The target is a DUF1214 domain-containing protein from Rhodococcus.

Target sequence: MKSTMSGLGQAYLGAYLDADGNWLDGGRAYTLHVPAGVPAKLFWSATVYDVDTRCLVDNEQGRGDRGSRDTDLVVGDDGSVDLYFGPTAPPSRESNWVQTIPDRHWFCYFRLYGPLEPYFDRSWKLGDITGL

Starting binder: GKLPFKEGKETVEVAGYRLNIAYINDDEPDPFAKLETVHVFVVVPDDMPYKKQVKLSKKVSKYYKKRFKKELGYDVTVTIDMIGEEDEDYILQ

Predicted complex (target, then binder):
Amino acid sequence: MKSTMSGLGQAYLGAYLDADGNWLDGGRAYTLHVPAGVPAKLFWSATVYDVDTRCLVDNEQGRGDRGSRDTDLVVGDDGSVDLYFGPTAPPSRESNWVQTIPDRHWFCYFRLYGPLEPYFDRSWKLGDITGL
Amino acid sequence: GKLPFKEGKETVEVAGYRLNIAYINDDEPDPFAKLETVHVFVVVPDDMPYKKQVKLSKKVSKYYKKRFKKELGYDVTVTIDMIGEEDEDYILQ
Repeated sequence: MKSTMSGLGQAYLGAYLDADGNWLDGGRAYTLHVPAGVPAKLFWSATVYDVDTRCLVDNEQGRGDRGSRDTDLVVGDDGSVDLYFGPTAPPSRESNWVQTIPDRHWFCYFRLYGPLEPYFDRSWKLGDITGL
Repeated sequence: GKLPFKEGKETVEVAGYRLNIAYINDDEPDPFAKLETVHVFVVVPDDMPYKKQVKLSKKVSKYYKKRFKKELGYDVTVTIDMIGEEDEDYILQ
């Protein structure tokens, strides 16, 4: 993963494989646990791309990302966020979901705008996308 | 990377749009890229519909793949990111 300077520009973390090392399959359901206290001075987002085109996912949902500026995002009691990816919306979590395309592989950039020291020293960590 | 540039900024005309662009080489290749990768950030109006952004991103991808092939003499992988005008300063600074 490449990063920019702390508190300036942006940093991003790319996820191309699930926790088992498999390609992210647009026909399967996945989750990403975002721990509380994301070290982004401005905001964060998770954006979904098509592996073959390397452009934004072309879904019927009509959006490619979810992030801290979404006012409808469901946040856990501890401040963490669970994000979901898959061809259909998970029950009661459409607000935390980005639609993926069956028979396509995808990848995700998790972006930190204004990244802070816990990103660089890795005291805050983002885990793998996991299959459901 | 092996690319002769670290980053670049410019304004280009693609698909009838005059676009502010930043691009940067990717020092950390992803597992699907067999070639050196350039990340291209495209500034678009904040109210551009998502489907239009997707269509434009594909045209921008084609434009930069062709241009980098011509300038470098070899193929590169191009990843396209679309950013709204309100976020432009975070990317193009």

Every structure and outcome here is a prediction, with no measurement of binding behind it.

## Trial 1: H39E and Y90F

Binder His39 hydrogen-bonds to target Tyr12 and touches Tyr109, while binder Tyr90 rests on target Leu42 and Phe43. What do H39E and Y90F do together?

Prediction: The pair is strongly damaging. Glu39 forms a salt bridge with target Arg111, but Phe90 only grazes Leu42, and the binder shifts, losing a salt bridge to target Arg54. Either mutation could be responsible.

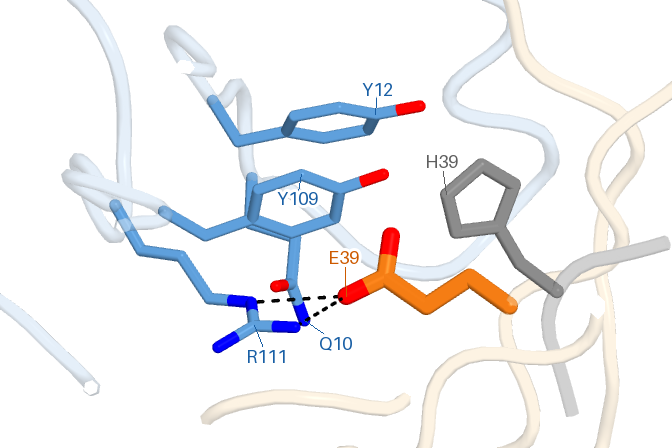
H39E near target Tyr12, Tyr109 and Arg111, with the old side chain gray, the new one orange and target residues blue. Here and below, any dashes link polar atoms that lie close in one sampled model; the description keeps to bonds found in a majority of the models.

## Trial 2: Y50E and I80M

Binder Tyr50 lies against target Leu56, Val57 and Gly62 to Gly64. Binder Ile80 touches target Cys55 and makes a backbone hydrogen bond with Arg54. How do Y50E and I80M fare?

Prediction: They are severely damaging, leaving no reliable binding pose. Glu50 might be repelled by nearby target Asp65, but its effect cannot be separated from that of Met80.

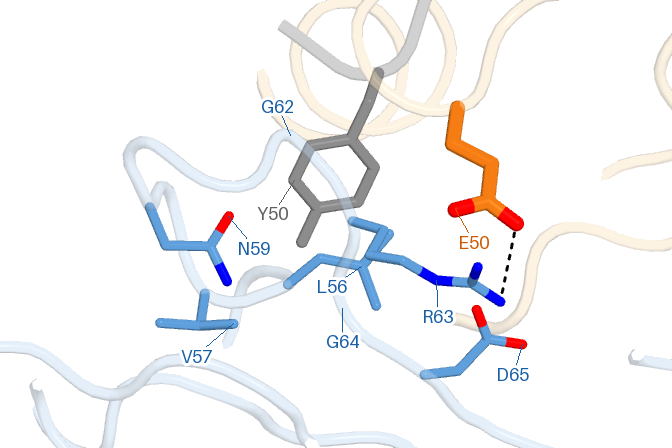
Y50E with target Leu56, Val57 and Gly62 to Asp65.

## Trial 3: D27F and I80Y

Binder Asp27 has no lasting target contact, and Ile80 sits by target Arg54 and Cys55. What follows from D27F and I80Y?

Prediction: The combination is damaging. Phe27 finds no partner. Tyr80 trades the old contacts for target Leu56 and a backbone hydrogen bond to Tyr49, suggesting that its bulk repositions the binder strand.

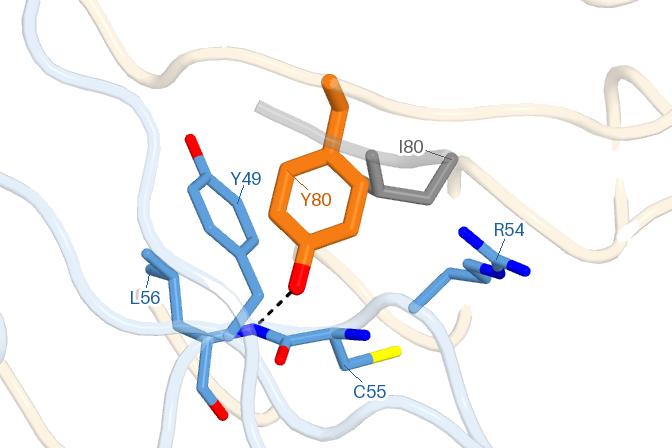
I80Y with target Tyr49, Arg54, Cys55 and Leu56.

## Trial 4: T77V and T79I

On that same strand, Thr77 touches target Arg54 and Thr79 hydrogen-bonds to it. What happens when T77V and T79I remove both hydroxyls?

Prediction: The change is advantageous, and this design becomes the parent sequence, the base for further mutations. Val77 still touches Arg54, while Ile79 reaches target Phe107. Hydrophobic packing on that ring probably outweighs the lost hydrogen bond, though neither mutation is tested alone.

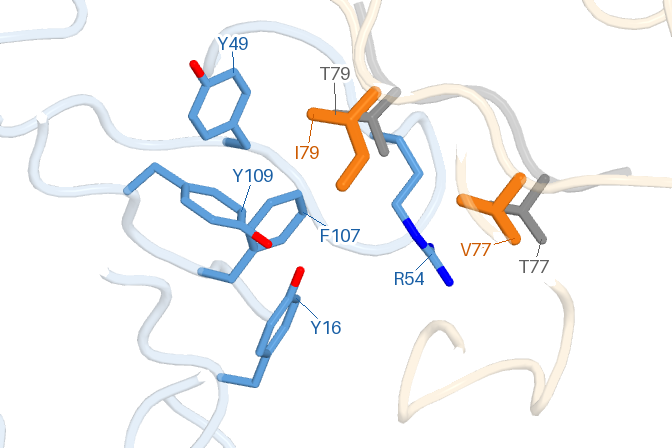
T77V and T79I with target Tyr49, Arg54, Phe107 and Tyr109.

## Trial 5: K51A

Binder Lys51 forms a salt bridge with target Asp58 and a hydrogen bond to the Asn59 backbone. What is the effect of K51A?

Prediction: It is tolerated, with little change, and the parent sequence stays. Ala51 makes no lasting contact, so the lysine's interactions seem to add little, as is common for exposed polar contacts.

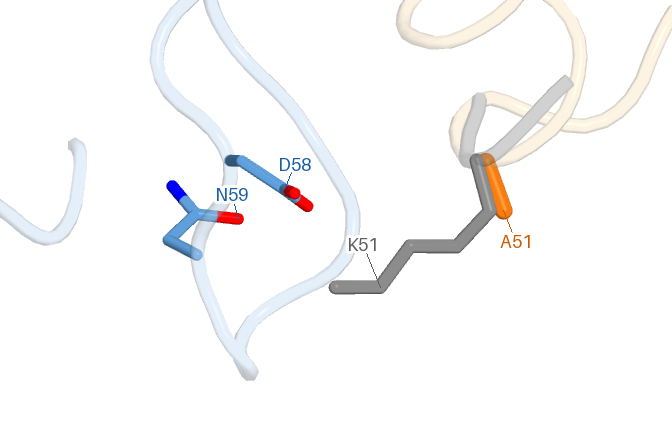
K51A with target Asp58 and Asn59.

## Trial 6: V54I

Val54, in the binder's first helix, touches target Asp58. Does the extra carbon of V54I matter?

Prediction: This mutation is advantageous and joins the parent sequence. Ile54 keeps Asp58 and also reaches target Leu56, plausibly filling a small hydrophobic gap.

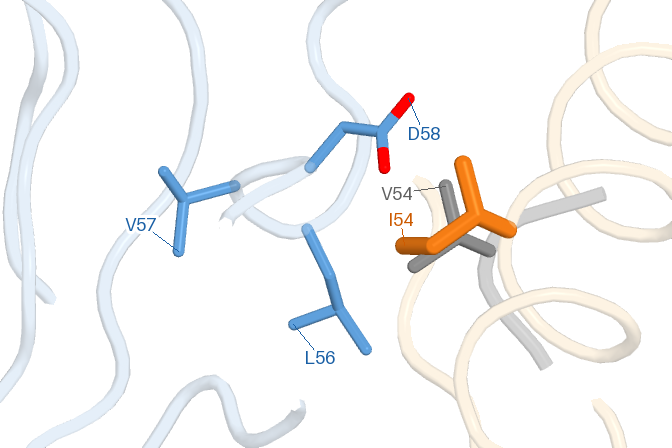
V54I with target Leu56, Val57 and Asp58.

## Trial 7: E7M, Y23H and K51E

Binder Glu7 touches target Leu8, and binder Tyr23 brushes it. Binder Lys51 now pairs with target Asp58 and Glu60. What do E7M, Y23H and K51E bring?

Prediction: Together they are strongly damaging. The binder shifts, Met7 and Glu51 lose contact, and His23 only skims target Tyr12 to Gly14. Since alanine is tolerated at 51, charge repulsion is likelier than the missing salt bridges to matter there, but the other mutations may contribute.

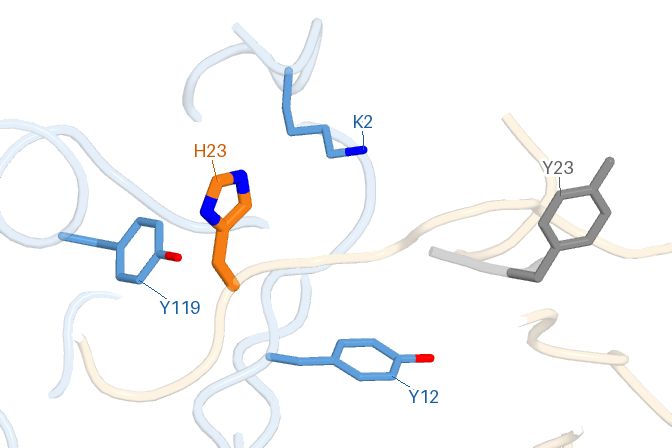
Y23H in superposed binders, with target Lys2, Tyr12 and Tyr119.

## Trial 8: K6G and D30M

Binder Lys6 grazes target Ser6, and binder Asp30 forms a salt bridge with target Arg54. How does the design respond to K6G and D30M?

Prediction: The result is strongly damaging. Gly6 makes no contact, and Met30 leans on target Tyr16. Arg54 loses its acidic partner and has binder Lys65 close by, a likely penalty, although glycine may also loosen the binder's loop.

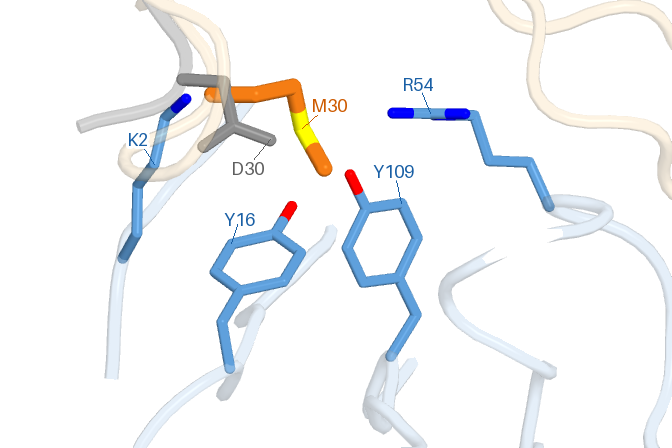
D30M with target Tyr16, Arg54 and Tyr109.

## Trial 9: I54T and M82A

Binder Ile54 and Met82 both touch target Leu56, and Ile54 also meets Asp58. What comes of I54T and M82A?

Prediction: These mutations are damaging. Thr54 retains only Asp58, and Ala82 hardly reaches Leu56. Uncovering that leucine from two sides may be the cost.

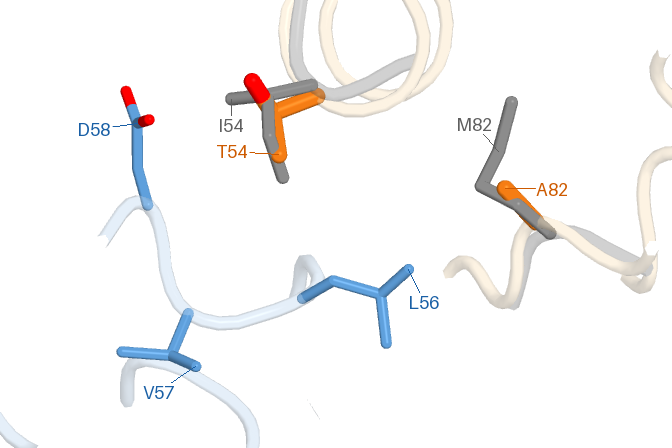
I54T and M82A with target Leu56, Val57 and Asp58.

## Trial 10: D30S and S57F

Binder Asp30 pairs with target Arg54, while binder Ser57 sits against target Cys55. What do D30S and S57F change?

Prediction: Their joint effect is damaging. Ser30 loses contact, Phe57 meets target Leu56, and binder Ile80 loses its backbone hydrogen bond to Arg54. The missing salt bridge is again a suspect, as is crowding by the new ring.

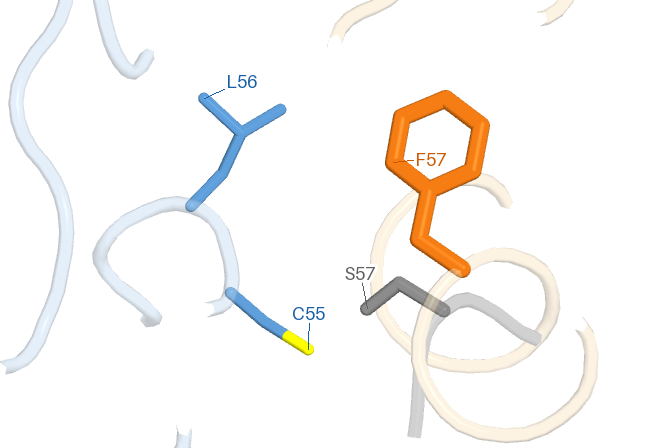
S57F with target Cys55 and Leu56.

## Trial 11: F41S and K51R

Binder Phe41 rests on target Leu8 and Tyr12, and binder Lys51 pairs with target Asp58 and Glu60. How do F41S and K51R compare?

Prediction: Both are tolerated together, but the design is about level and is not kept. Ser41 just brushes target Gln10, and Arg51 holds Asp58. The ring appears dispensable here, perhaps because binder His39 takes up the contact with Tyr12.

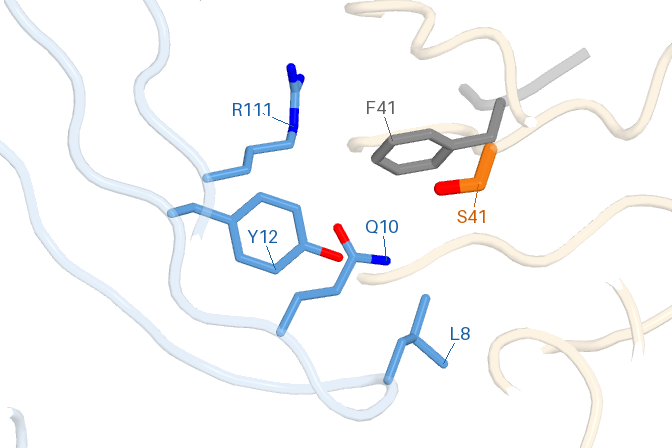
F41S with target Leu8, Gln10, Tyr12 and Arg111.

## Trial 12: A33S, H39N and Y50K

Binder Ala33 grazes target Arg54, and binder His39 touches target Met5 and Tyr109. Binder Tyr50 covers target Leu56 and Gly62 to Gly64, with hydrogen bonds to the target backbone. What results from A33S, H39N and Y50K?

Prediction: The trio is advantageous and becomes the parent sequence. Ser33 still grazes Arg54, and Asn39 keeps only Met5. Lys50 lies along target Arg63, despite their like charges, and forms a salt bridge with Asp65. That bridge is a plausible source of the gain, though this trial cannot isolate it.

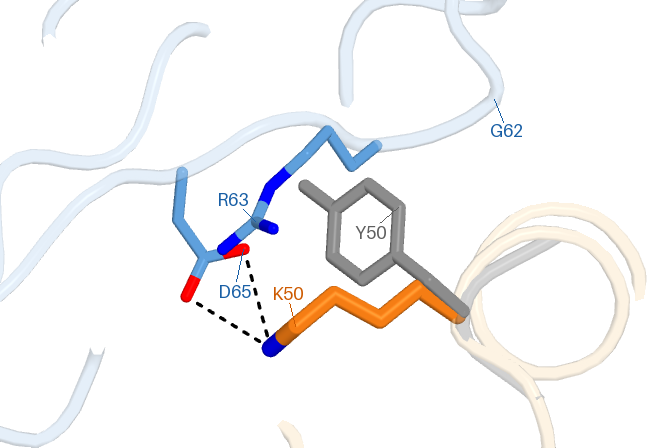
Y50K in superposed binders, with target Gly62, Arg63 and Asp65.

## Trial 13: D27I and K50F

Binder Asp27 skims target Met5, and binder Lys50 contacts target Arg63 and Asp65. What happens with two hydrophobic replacements, D27I and K50F?

Prediction: They are damaging. Ile27 only brushes target Thr4. Phe50 lies on Gly62 and Arg63 but cannot pair with Asp65, which may explain the decline.

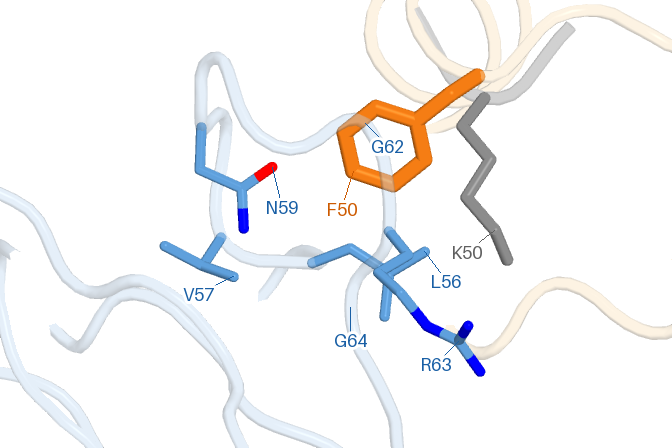
K50F in superposed binders, with target Leu56 and Gly62 to Gly64.

## Trial 14: F32R and K50N

Binder Phe32 nestles among target Tyr16, Trp23, Val51, Arg54 and Phe107, while binder Lys50 bridges to target Asp65. Where do F32R and K50N lead?

Prediction: This pairing is damaging. Arg32 keeps only Trp23 and Val51, and Asn50 only Arg63. A charge probably suits the largely aromatic pocket poorly, but the Asp65 bridge disappears too, so the cause is uncertain.

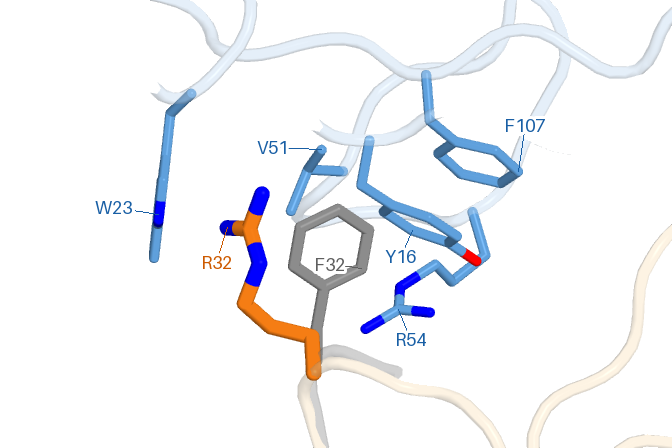
F32R with target Tyr16, Trp23, Val51, Arg54 and Phe107.

## Trial 15: K50Y

Binder Lys50 touches target Arg63 and pairs with Asp65. What does restoring tyrosine with K50Y do on its own?

Prediction: The reversal is damaging. Tyr50 regains its broad packing on the target loop and its hydrogen bonds to the Val57 and Gly64 backbone. Lysine is thus preferred in this parent sequence, probably for its salt bridge or the pose that accompanies it.

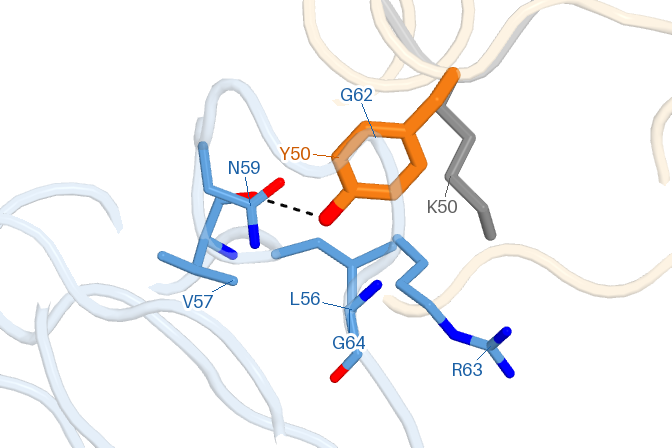
K50Y in superposed binders, with target Leu56, Val57 and Gly62 to Gly64.

## Trial 16: I54V

Binder Ile54 now touches target Leu56, Asp58 and Arg63. What is the effect of returning to valine with I54V?

Prediction: Valine is tolerated, making little difference, and the parent sequence keeps isoleucine. Val54 loses Leu56 but holds Asp58 and Arg63. The benefit seen in trial 6 evidently depends on the surrounding sequence.

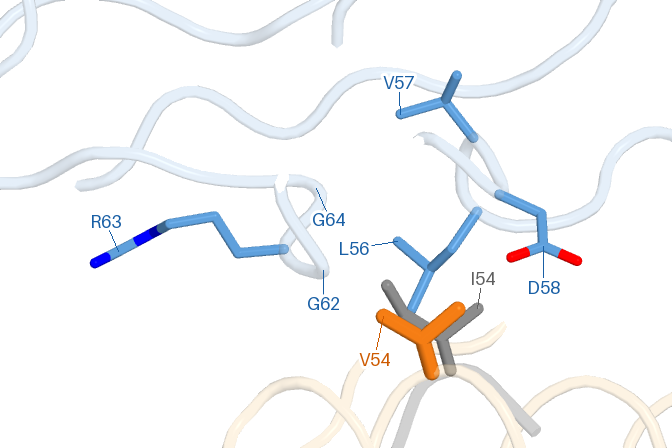
I54V with target Leu56, Asp58 and Arg63.

## Trial 17: K50Y and I54V

Binder Lys50 pairs with target Asp65, and both it and Ile54 touch target Arg63. How do K50Y and I54V behave in combination?

Prediction: The double reversal is damaging. Tyr50 spreads over the target loop without the salt bridge, and Val54 touches only Asp58. The two single trials point to K50Y as the main cause.

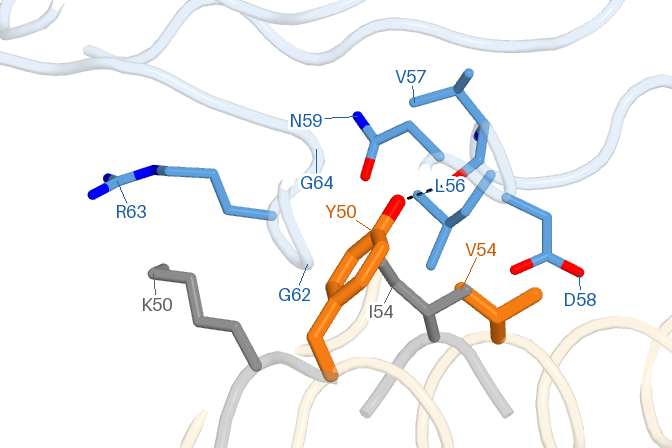
K50Y and I54V with target Leu56 to Asn59 and Gly62 to Gly64.

## Trial 18: V43I, I79N and Y90F

Binder Val43 has no lasting target contact. Binder Ile79 sits against target Tyr49, Phe107 and Tyr109, and binder Tyr90 against target Lys41, Leu42 and Gly114. What do V43I, I79N and Y90F produce?

Prediction: The set is strongly damaging. Ile43 stays out of contact, and Phe90 meets target Gly9, Leu42, Tyr113 and Gly114. Asn79 hydrogen-bonds to Tyr109 but leaves the other two rings. Lost hydrophobic packing is a likely cause, although Y90F also features in the poor result of trial 1.

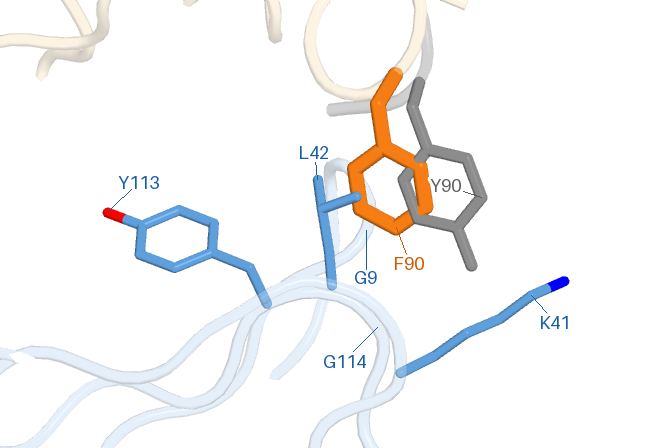
Y90F with target Gly9, Lys41, Leu42, Tyr113 and Gly114.

## What the predictions favor

The best design is that of trial 12, carrying A33S, H39N, Y50K, V54I, T77V and T79I. It is predicted to be far better than the start, with a confidently modelled interface.

Final binder: GKLPFKEGKETVEVAGYRLNIAYINDDEPDPFSKLETVNVFVVVPDDMPKKKQIKLSKKVSKYYKKRFKKELGYDVVVIIDMIGEEDEDYILQ

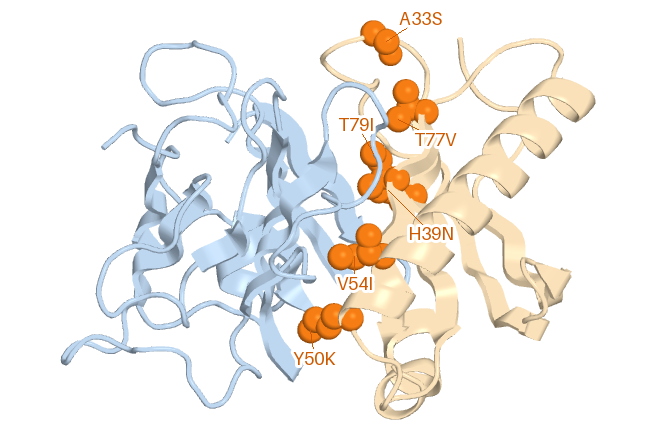
The final complex, with the target pale blue, the binder pale orange and side chains that differ from the start as orange spheres.

The predictions favor hydrophobic side chains on the target's aromatic surface: binder Ile79 against Tyr49, Phe107 and Tyr109, and binder Phe32 in the pocket by Tyr16 and Trp23. They also favor matched charges, most clearly binder Lys50 with target Asp65, and probably binder Asp30 with target Arg54. Salt bridges from binder Asp81 to target Arg111, and from binder Glu86 and Asp87 to target Arg69, are present in both the starting and final models but are untested.

Binder position 54 suits isoleucine or, in the final setting, valine. Position 51 accepts alanine or arginine, and position 41 can do without its ring, at least in the earlier designs tested.

The clearest thing to avoid is trading Lys50 for tyrosine. Evidence from combined mutations also argues against acids at binder positions 50 and 51, polar residues at 32 and 79, removing the charge at 30, shrinking 54 and 82 together, and replacing Ile80 or Tyr90.